Biochemist: The target is an XRE family transcriptional regulator from Beijerinckia.

Target sequence: MIINFPEIDPADRAVGLRVRKWREKRGMSLAELAAALHLTRSEMIRAEDGRAHLSATQLYAATLHLHIPMRLLFEDYEMR

Starting minibinder: MKFEEKAKKLVEIAKKAGKGISEESFSNPVYLLYYLLLIVENNGGKLTKSTKKEFREVLVLLPVEGGFEISEEVKESVEEYMKEIEKIFQ

Co-folded model of the target and the binder:
Amino acid sequence: MIINFPEIDPADRAVGLRVRKWREKRGMSLAELAAALHLTRSEMIRAEDGRAHLSATQLYAATLHLHIPMRLLFEDYEMR
Amino acid sequence: MKFEEKAKKLVEIAKKAGKGISEESFSNPVYLLYYLLLIVENNGGKLTKSTKKEFREVLVLLPVEGGFEISEEVKESVEEYMKEIEKIFQ
């Protein structure tokens, strides 16, 4: 069961968890992706946990490094 | 204005700003606009300076996805489209 904290933005949480999922699928270390995005490991950990906001530019760069289309970061999110 | 109407207006802006962007399924920049819409709506529907900066960055990205280089003409168009985005959240 996932415990949601009131101050975590749902979009940041969903995107961060998906970035972690695809990073692991691609066999890329957290440190490698963090360096590619010009983030410290701590900043990257928080982002993948959904506890920090990744900018639109950082998300775009992440998809390029992970070789995935952007839609895969939003696969479980309803577009309304 | 409802969330769905805001999303549709953002997609219309993306189509105007990006040449060659397909209407099929959501393209990379359209997903980024949707992401920013969610952030704004979770902030009470208010644009912050930080969120406006991110919208501008995505608008610059749209011509690049179509194979165009960033120029002063593209930068000027971005501010016009940013004005349209601001109206969405008035």

Structural biologist: Every structure here, and every gain, loss or lack of change, is computed rather than measured.

Biochemist: How does E4R, in the binder's first helix, fare?

Structural biologist: It scores far below the starting design, which remains the reference. Binder Glu4 rests against target Arg80, and with arginine there the binder cannot be placed reliably. Repulsion between the positive side chains is a plausible cause.

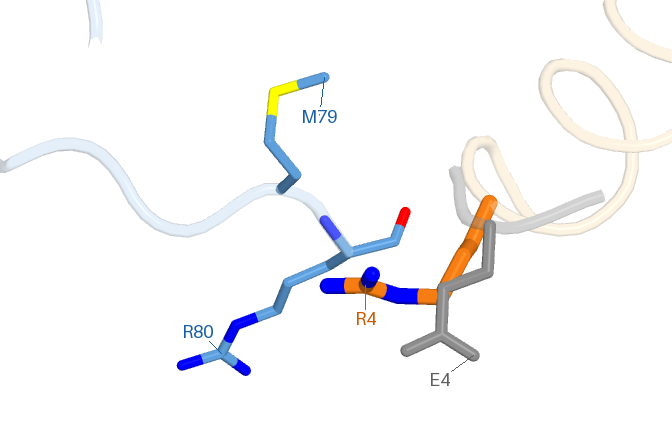
E4R is overlaid on the earlier pose near target Met79 and Arg80, with the old side chain gray, the new one orange and target residues blue. The close-ups each come from a single predicted structure, whose polar contacts are dashed; the text counts only contacts that most of the models share.

Biochemist: What about N42V, in helix 2?

Structural biologist: That mutant ranks lower and is set aside. Binder Asn42 hydrogen-bonds to target Asp9, whereas valine has no polar group and finds no lasting partner. Binder Tyr34 and Leu38 also lose touch with target Tyr77. This site seems to prefer a polar side chain.

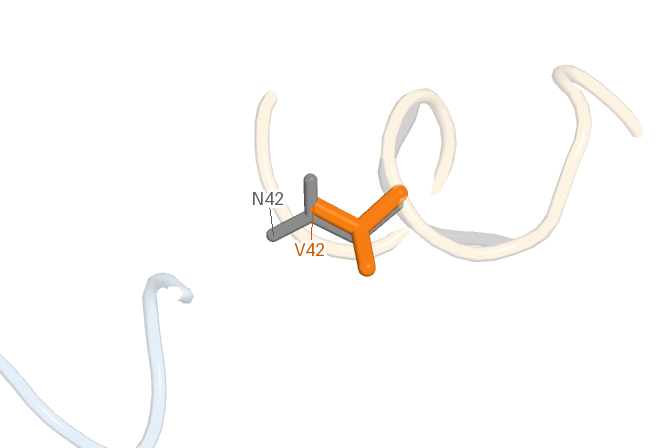
N42V is shown with the old binder overlaid on the new pose and no target residue near enough to draw.

Biochemist: And I39K in helix 2, together with E57Q in helix 3?

Structural biologist: The pair is predicted to be helpful and becomes the reference. Like isoleucine, binder Lys39 lies against target His53, but it adds salt bridges to target Asp9 and Asp12. Binder Gln57 touches target Thr57 without the glutamate's hydrogen bond. Matching the acidic patch with a positive charge is an appealing explanation, though neither mutation is tested alone.

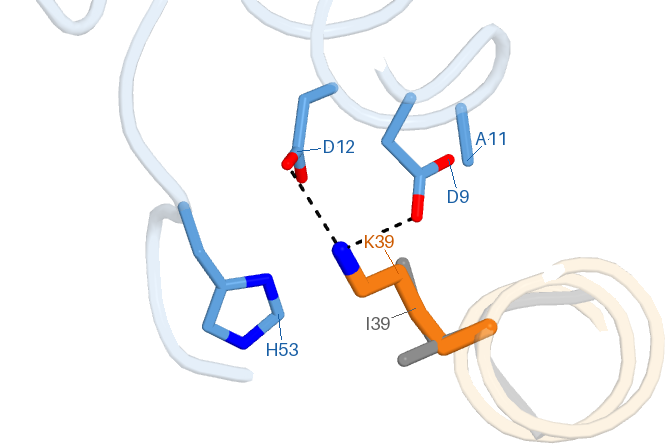
I39K is shown with target Asp9, Ala11, Asp12 and His53.

Biochemist: What happens with E4Q and N42D?

Structural biologist: They score about level with the reference, so neither is kept. Binder Glu4 has no persistent contact in this reference, nor does glutamine. Binder Asp42 gives up the hydrogen bond to target Asp9 and brings a like charge near it, but touches target Pro10 and bonds to the backbone of Ala11. Those effects may cancel.

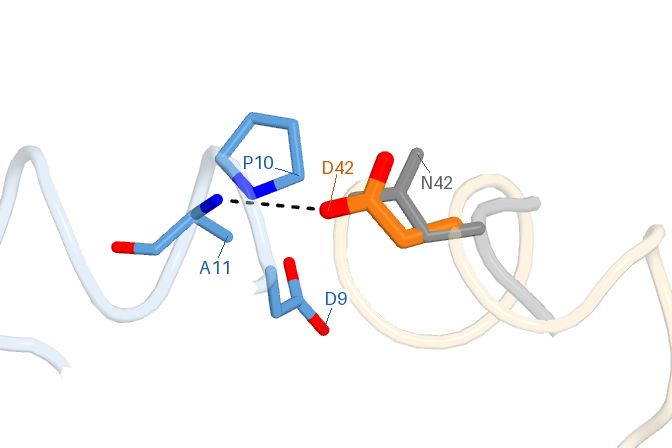
N42D appears beside target Asp9, Pro10 and Ala11.

Biochemist: How about F3Q in helix 1 with E54Y in helix 3?

Structural biologist: This mutant ranks far lower and is dropped. Binder Phe3 has no stable contact in the reference, but Glu54 fits against target His53 and Ser55, hydrogen-bonding to His53 and the backbone of Ala56. The mutant has no trustworthy placement. Tyrosine may be too bulky for that polar niche, although F3Q could contribute.

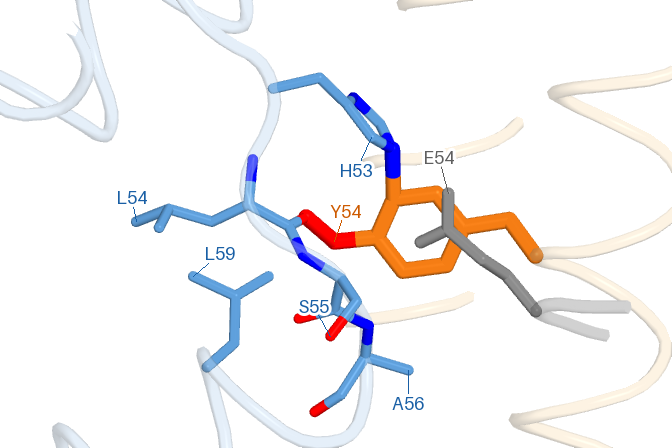
E54Y is drawn among target His53, Leu54, Ser55, Ala56 and Leu59.

Biochemist: What do Y35F in helix 2 and L61V in helix 3 do?

Structural biologist: Together they are predicted to be harmless, with no gain, and the reference stands. Binder Tyr35 hydrogen-bonds to target Asp12, His53 and the Leu54 backbone. Phenylalanine loses those bonds but stays among target Ala11, His53, Leu59 and Phe74, and reaches Val15, suggesting that the ring matters more than the hydroxyl. The shorter binder Val61 loses leucine's contact with target Tyr60 and only grazes Thr57.

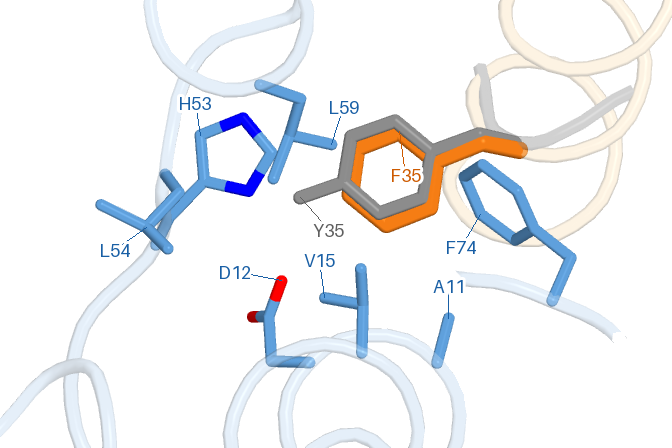
Y35F is surrounded by target Ala11, Asp12, Val15, His53, Leu54, Leu59 and Phe74.

Biochemist: And F3N combined with E4R?

Structural biologist: It scores below the reference and is discarded. Neither original binder residue holds a steady contact here; afterwards Asn3 still has none, and Arg4 just brushes target Met79. The contacts don't explain the drop, though both mutants carrying Arg4 lose ground.

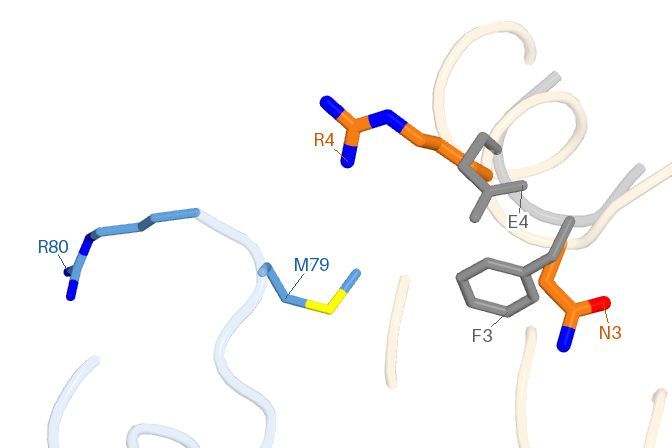
F3N and E4R are shown with target Met79 and Arg80.

Biochemist: What does N28T do in helix 2?

Structural biologist: The ranking is essentially unchanged, so the reference keeps Asn28. That asparagine touches target Met70 and hydrogen-bonds to its backbone. Threonine loses the bond but leans on both Met70 and target Tyr60, while binder Glu65 stops packing against Tyr60. It looks like an even trade.

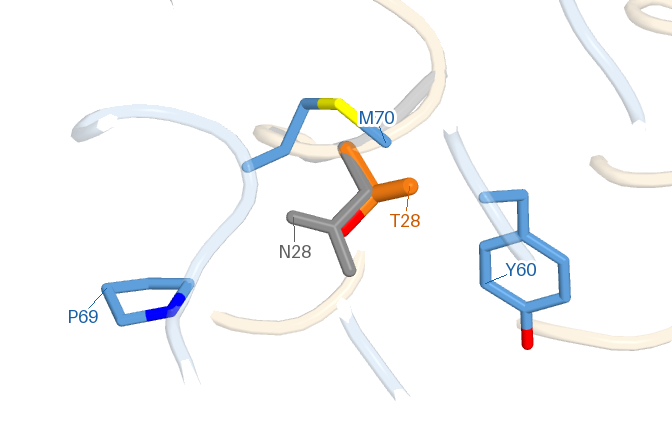
N28T appears with target Tyr60, Pro69 and Met70.

Biochemist: How does Y35T with E54D compare?

Structural biologist: It is predicted to be very harmful and is not kept. No dependable complex emerges. Threonine probably cannot fill the space binder Tyr35 occupies between target Ala11, His53, Leu59 and Phe74, and aspartate may be too short for binder Glu54's bonds to target His53 and Ala56. Either or both could be responsible.

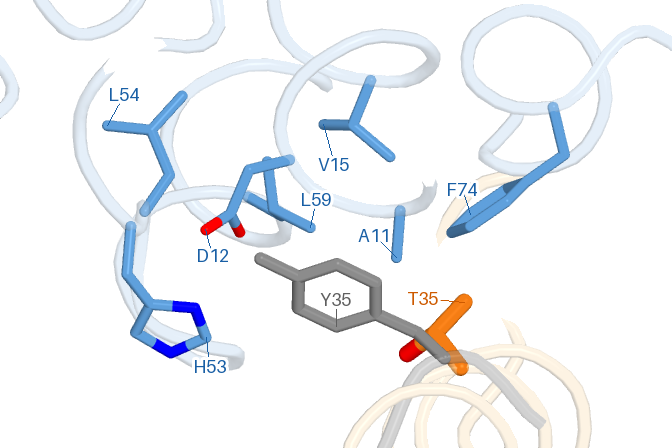
Y35T is overlaid on the earlier pose among target residues including Asp12, His53, Leu59 and Phe74.

Biochemist: And K39S plus E54K?

Structural biologist: That scores far below the reference, which stays. The binder's position becomes uncertain. Serine cannot reproduce binder Lys39's salt bridges to target Asp9 and Asp12, and lysine cannot accept hydrogen bonds as binder Glu54 can beside target His53 and Ala56. Each replacement of Glu54 accompanies a large drop, but always alongside another mutation.

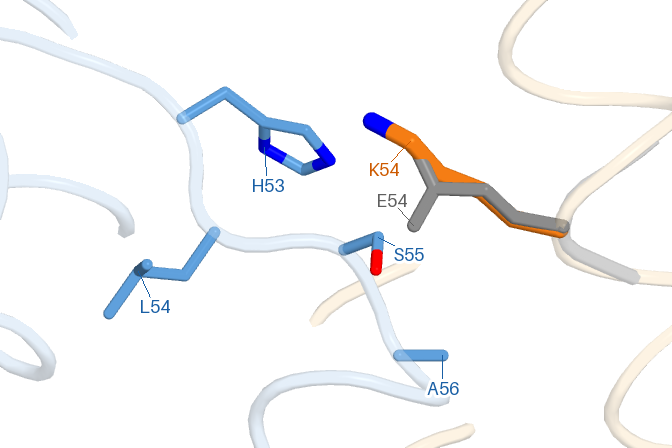
E54K is overlaid on the earlier pose beside target His53, Leu54, Ser55 and Ala56.

Biochemist: What about V58P, in helix 3?

Structural biologist: It ranks much lower, so the binder keeps Val58. Both residues only skim target Ala56. Elsewhere, binder Tyr31 gains contact with target Met79 and binder Glu65 loses target Tyr60, which hardly explains the outcome. Proline lacks the backbone hydrogen a helix needs, so it may disrupt the binder's own fold.

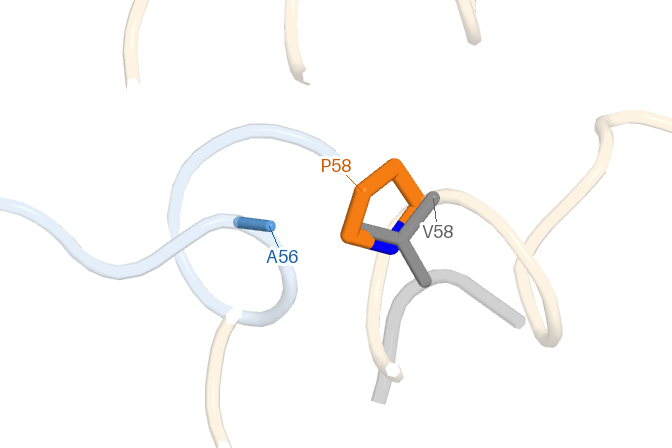
V58P is shown next to target Ala56.

Biochemist: What if N28T is paired with Y34F, also in helix 2?

Structural biologist: This mutant scores above the reference and replaces it. Binder Thr28 again meets target Tyr60 and Met70. Binder Tyr34 has no consistent contact in the outgoing reference, whereas Phe34 nestles against target Phe74, Tyr77 and Met79. Since N28T alone is neutral, Y34F appears to make the difference, at least alongside Thr28. A ring without a hydroxyl probably suits that hydrophobic surface better.

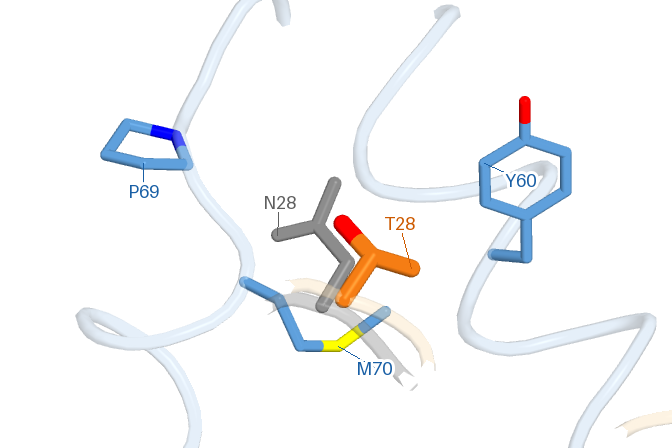
N28T is drawn near target Tyr60, Pro69 and Met70.

Biochemist: How do L32F and L38F fare in the same helix?

Structural biologist: They rank far lower, and both leucines stay. Binder Leu32 fits against target Ala56, Leu59 and Met70, and binder Leu38 against target Ala11 and Tyr77. With phenylalanines, no convincing arrangement is found. The larger, rigid rings may overfill one or both sites.

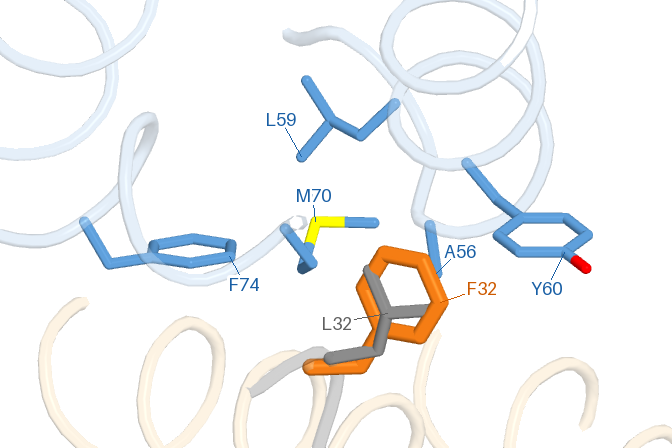
L32F is shown among target Ala56, Leu59, Tyr60, Met70 and Phe74.

Biochemist: And P29M, early in helix 2?

Structural biologist: It ranks higher and joins the reference. Neither proline nor methionine keeps contact with the target, so the interface offers no direct explanation. Methionine may favor the helix or improve packing within the binder.

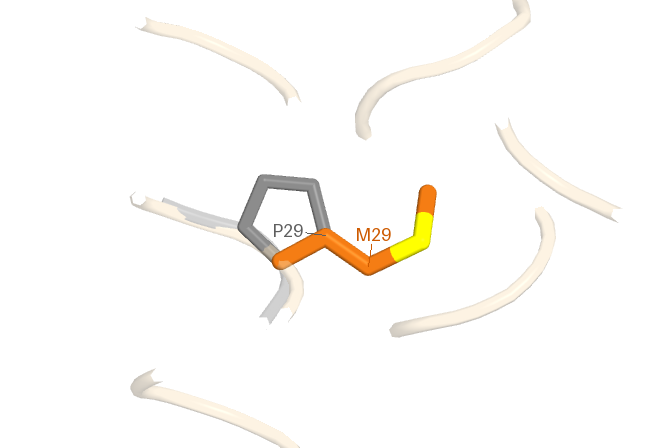
P29M is shown with no target residue close enough to draw.

Biochemist: What comes of F34W with L61R?

Structural biologist: The combination is predicted to be harmful and is left out. Binder Trp34 retains target Phe74 and Tyr77 but loses Met79. Binder Leu61 lies against target Thr57 and Tyr60, while arginine finds no regular partner, and binder Gln57 also loses target Thr57. Poorer nonpolar packing at either site could account for it.

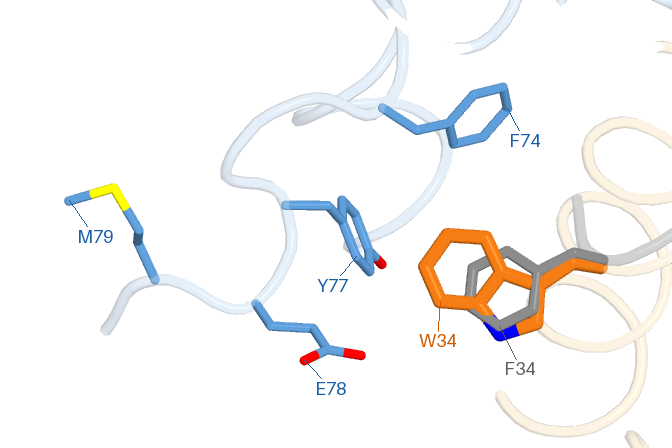
F34W appears with target Phe74, Tyr77, Glu78 and Met79.

Biochemist: How does L36F, in helix 2, turn out?

Structural biologist: It scores far below the reference and is not adopted. Binder Leu36 touches target Ala56, and phenylalanine reaches His53 as well. Hydrogen bonds appear elsewhere, but binder Tyr31, Leu32 and Phe34 lose target Met70, Ala56 and Phe74, respectively. The extra bulk may wedge the helix away from its hydrophobic partners.

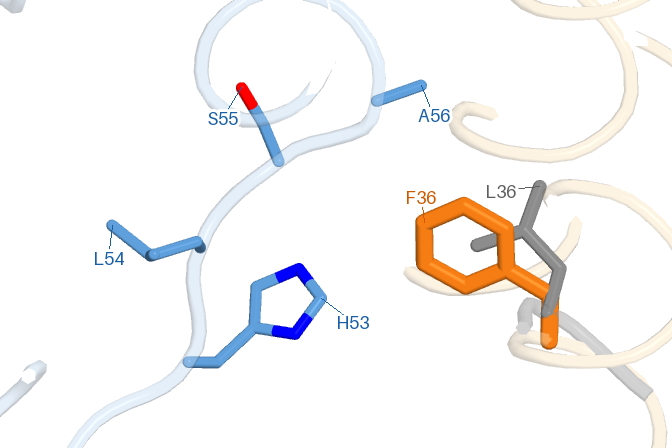
L36F is drawn beside target His53, Leu54, Ser55 and Ala56.

Biochemist: And Y31M, on that same helix?

Structural biologist: The mutant ranks lower, so binder Tyr31 stays. Methionine preserves the contacts with target Met70, Arg71 and Phe74 but misses Met79, and binder Phe34 loses target Phe74, Tyr77 and Met79. The tyrosine ring may both cover the target and help seat its neighbor.

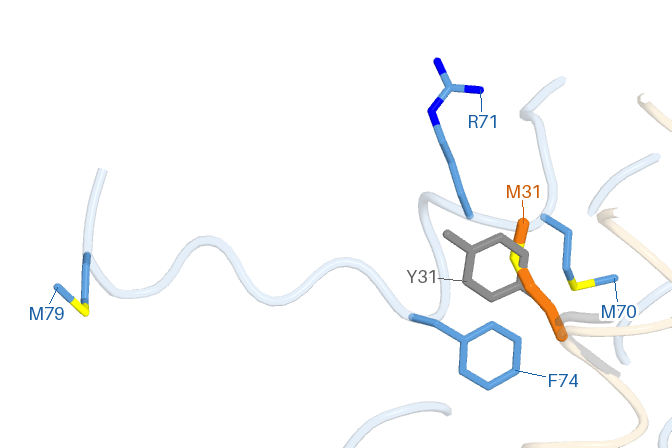
Y31M is shown with target Met70, Arg71, Phe74 and Met79.

Biochemist: Which design is best overall?

Structural biologist: The one carrying N28T, P29M, Y34F, I39K and E57Q. It ranks far higher than the start, and its interface is predicted with confidence.

Final sequence: MKFEEKAKKLVEIAKKAGKGISEESFSTMVYLLFYLLLKVENNGGKLTKSTKKEFRQVLVLLPVEGGFEISEEVKESVEEYMKEIEKIFQ

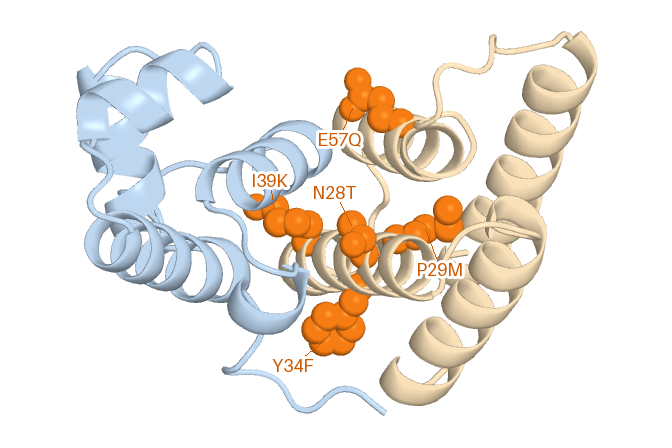
The whole final complex is shown with the target pale blue, the binder pale orange and side chains that differ from the start as orange spheres.

Biochemist: So what does this target want from a binder?

Structural biologist: The predictions favor a closely fitted hydrophobic face on helix 2. Binder Tyr31 and Phe34 supply rings for the patch around target Phe74 and Met79. Binder position 35 suits a ring beside target His53 and Leu59, with the hydroxyl apparently optional. Leucines at binder positions 32, 36 and 38 complete that face, while Leu61 on helix 3 covers target Thr57 and Tyr60.

Around this core, they favor matched polar groups: binder Lys39 for target Asp9 and Asp12, a hydrogen-bonding residue at binder position 42, and binder Glu54 for target His53 and the Ala56 backbone. Binder position 28 accepts asparagine or threonine, and position 29 prefers methionine to proline.

On the binder, they disfavor arginine at 4, methionine at 31, phenylalanine at 36, valine at 42 and proline at 58. Paired mutations also caution, less specifically, against enlarging 32, 34 or 38, shrinking 35 to threonine or 39 to serine, replacing Glu54, or putting arginine at 61.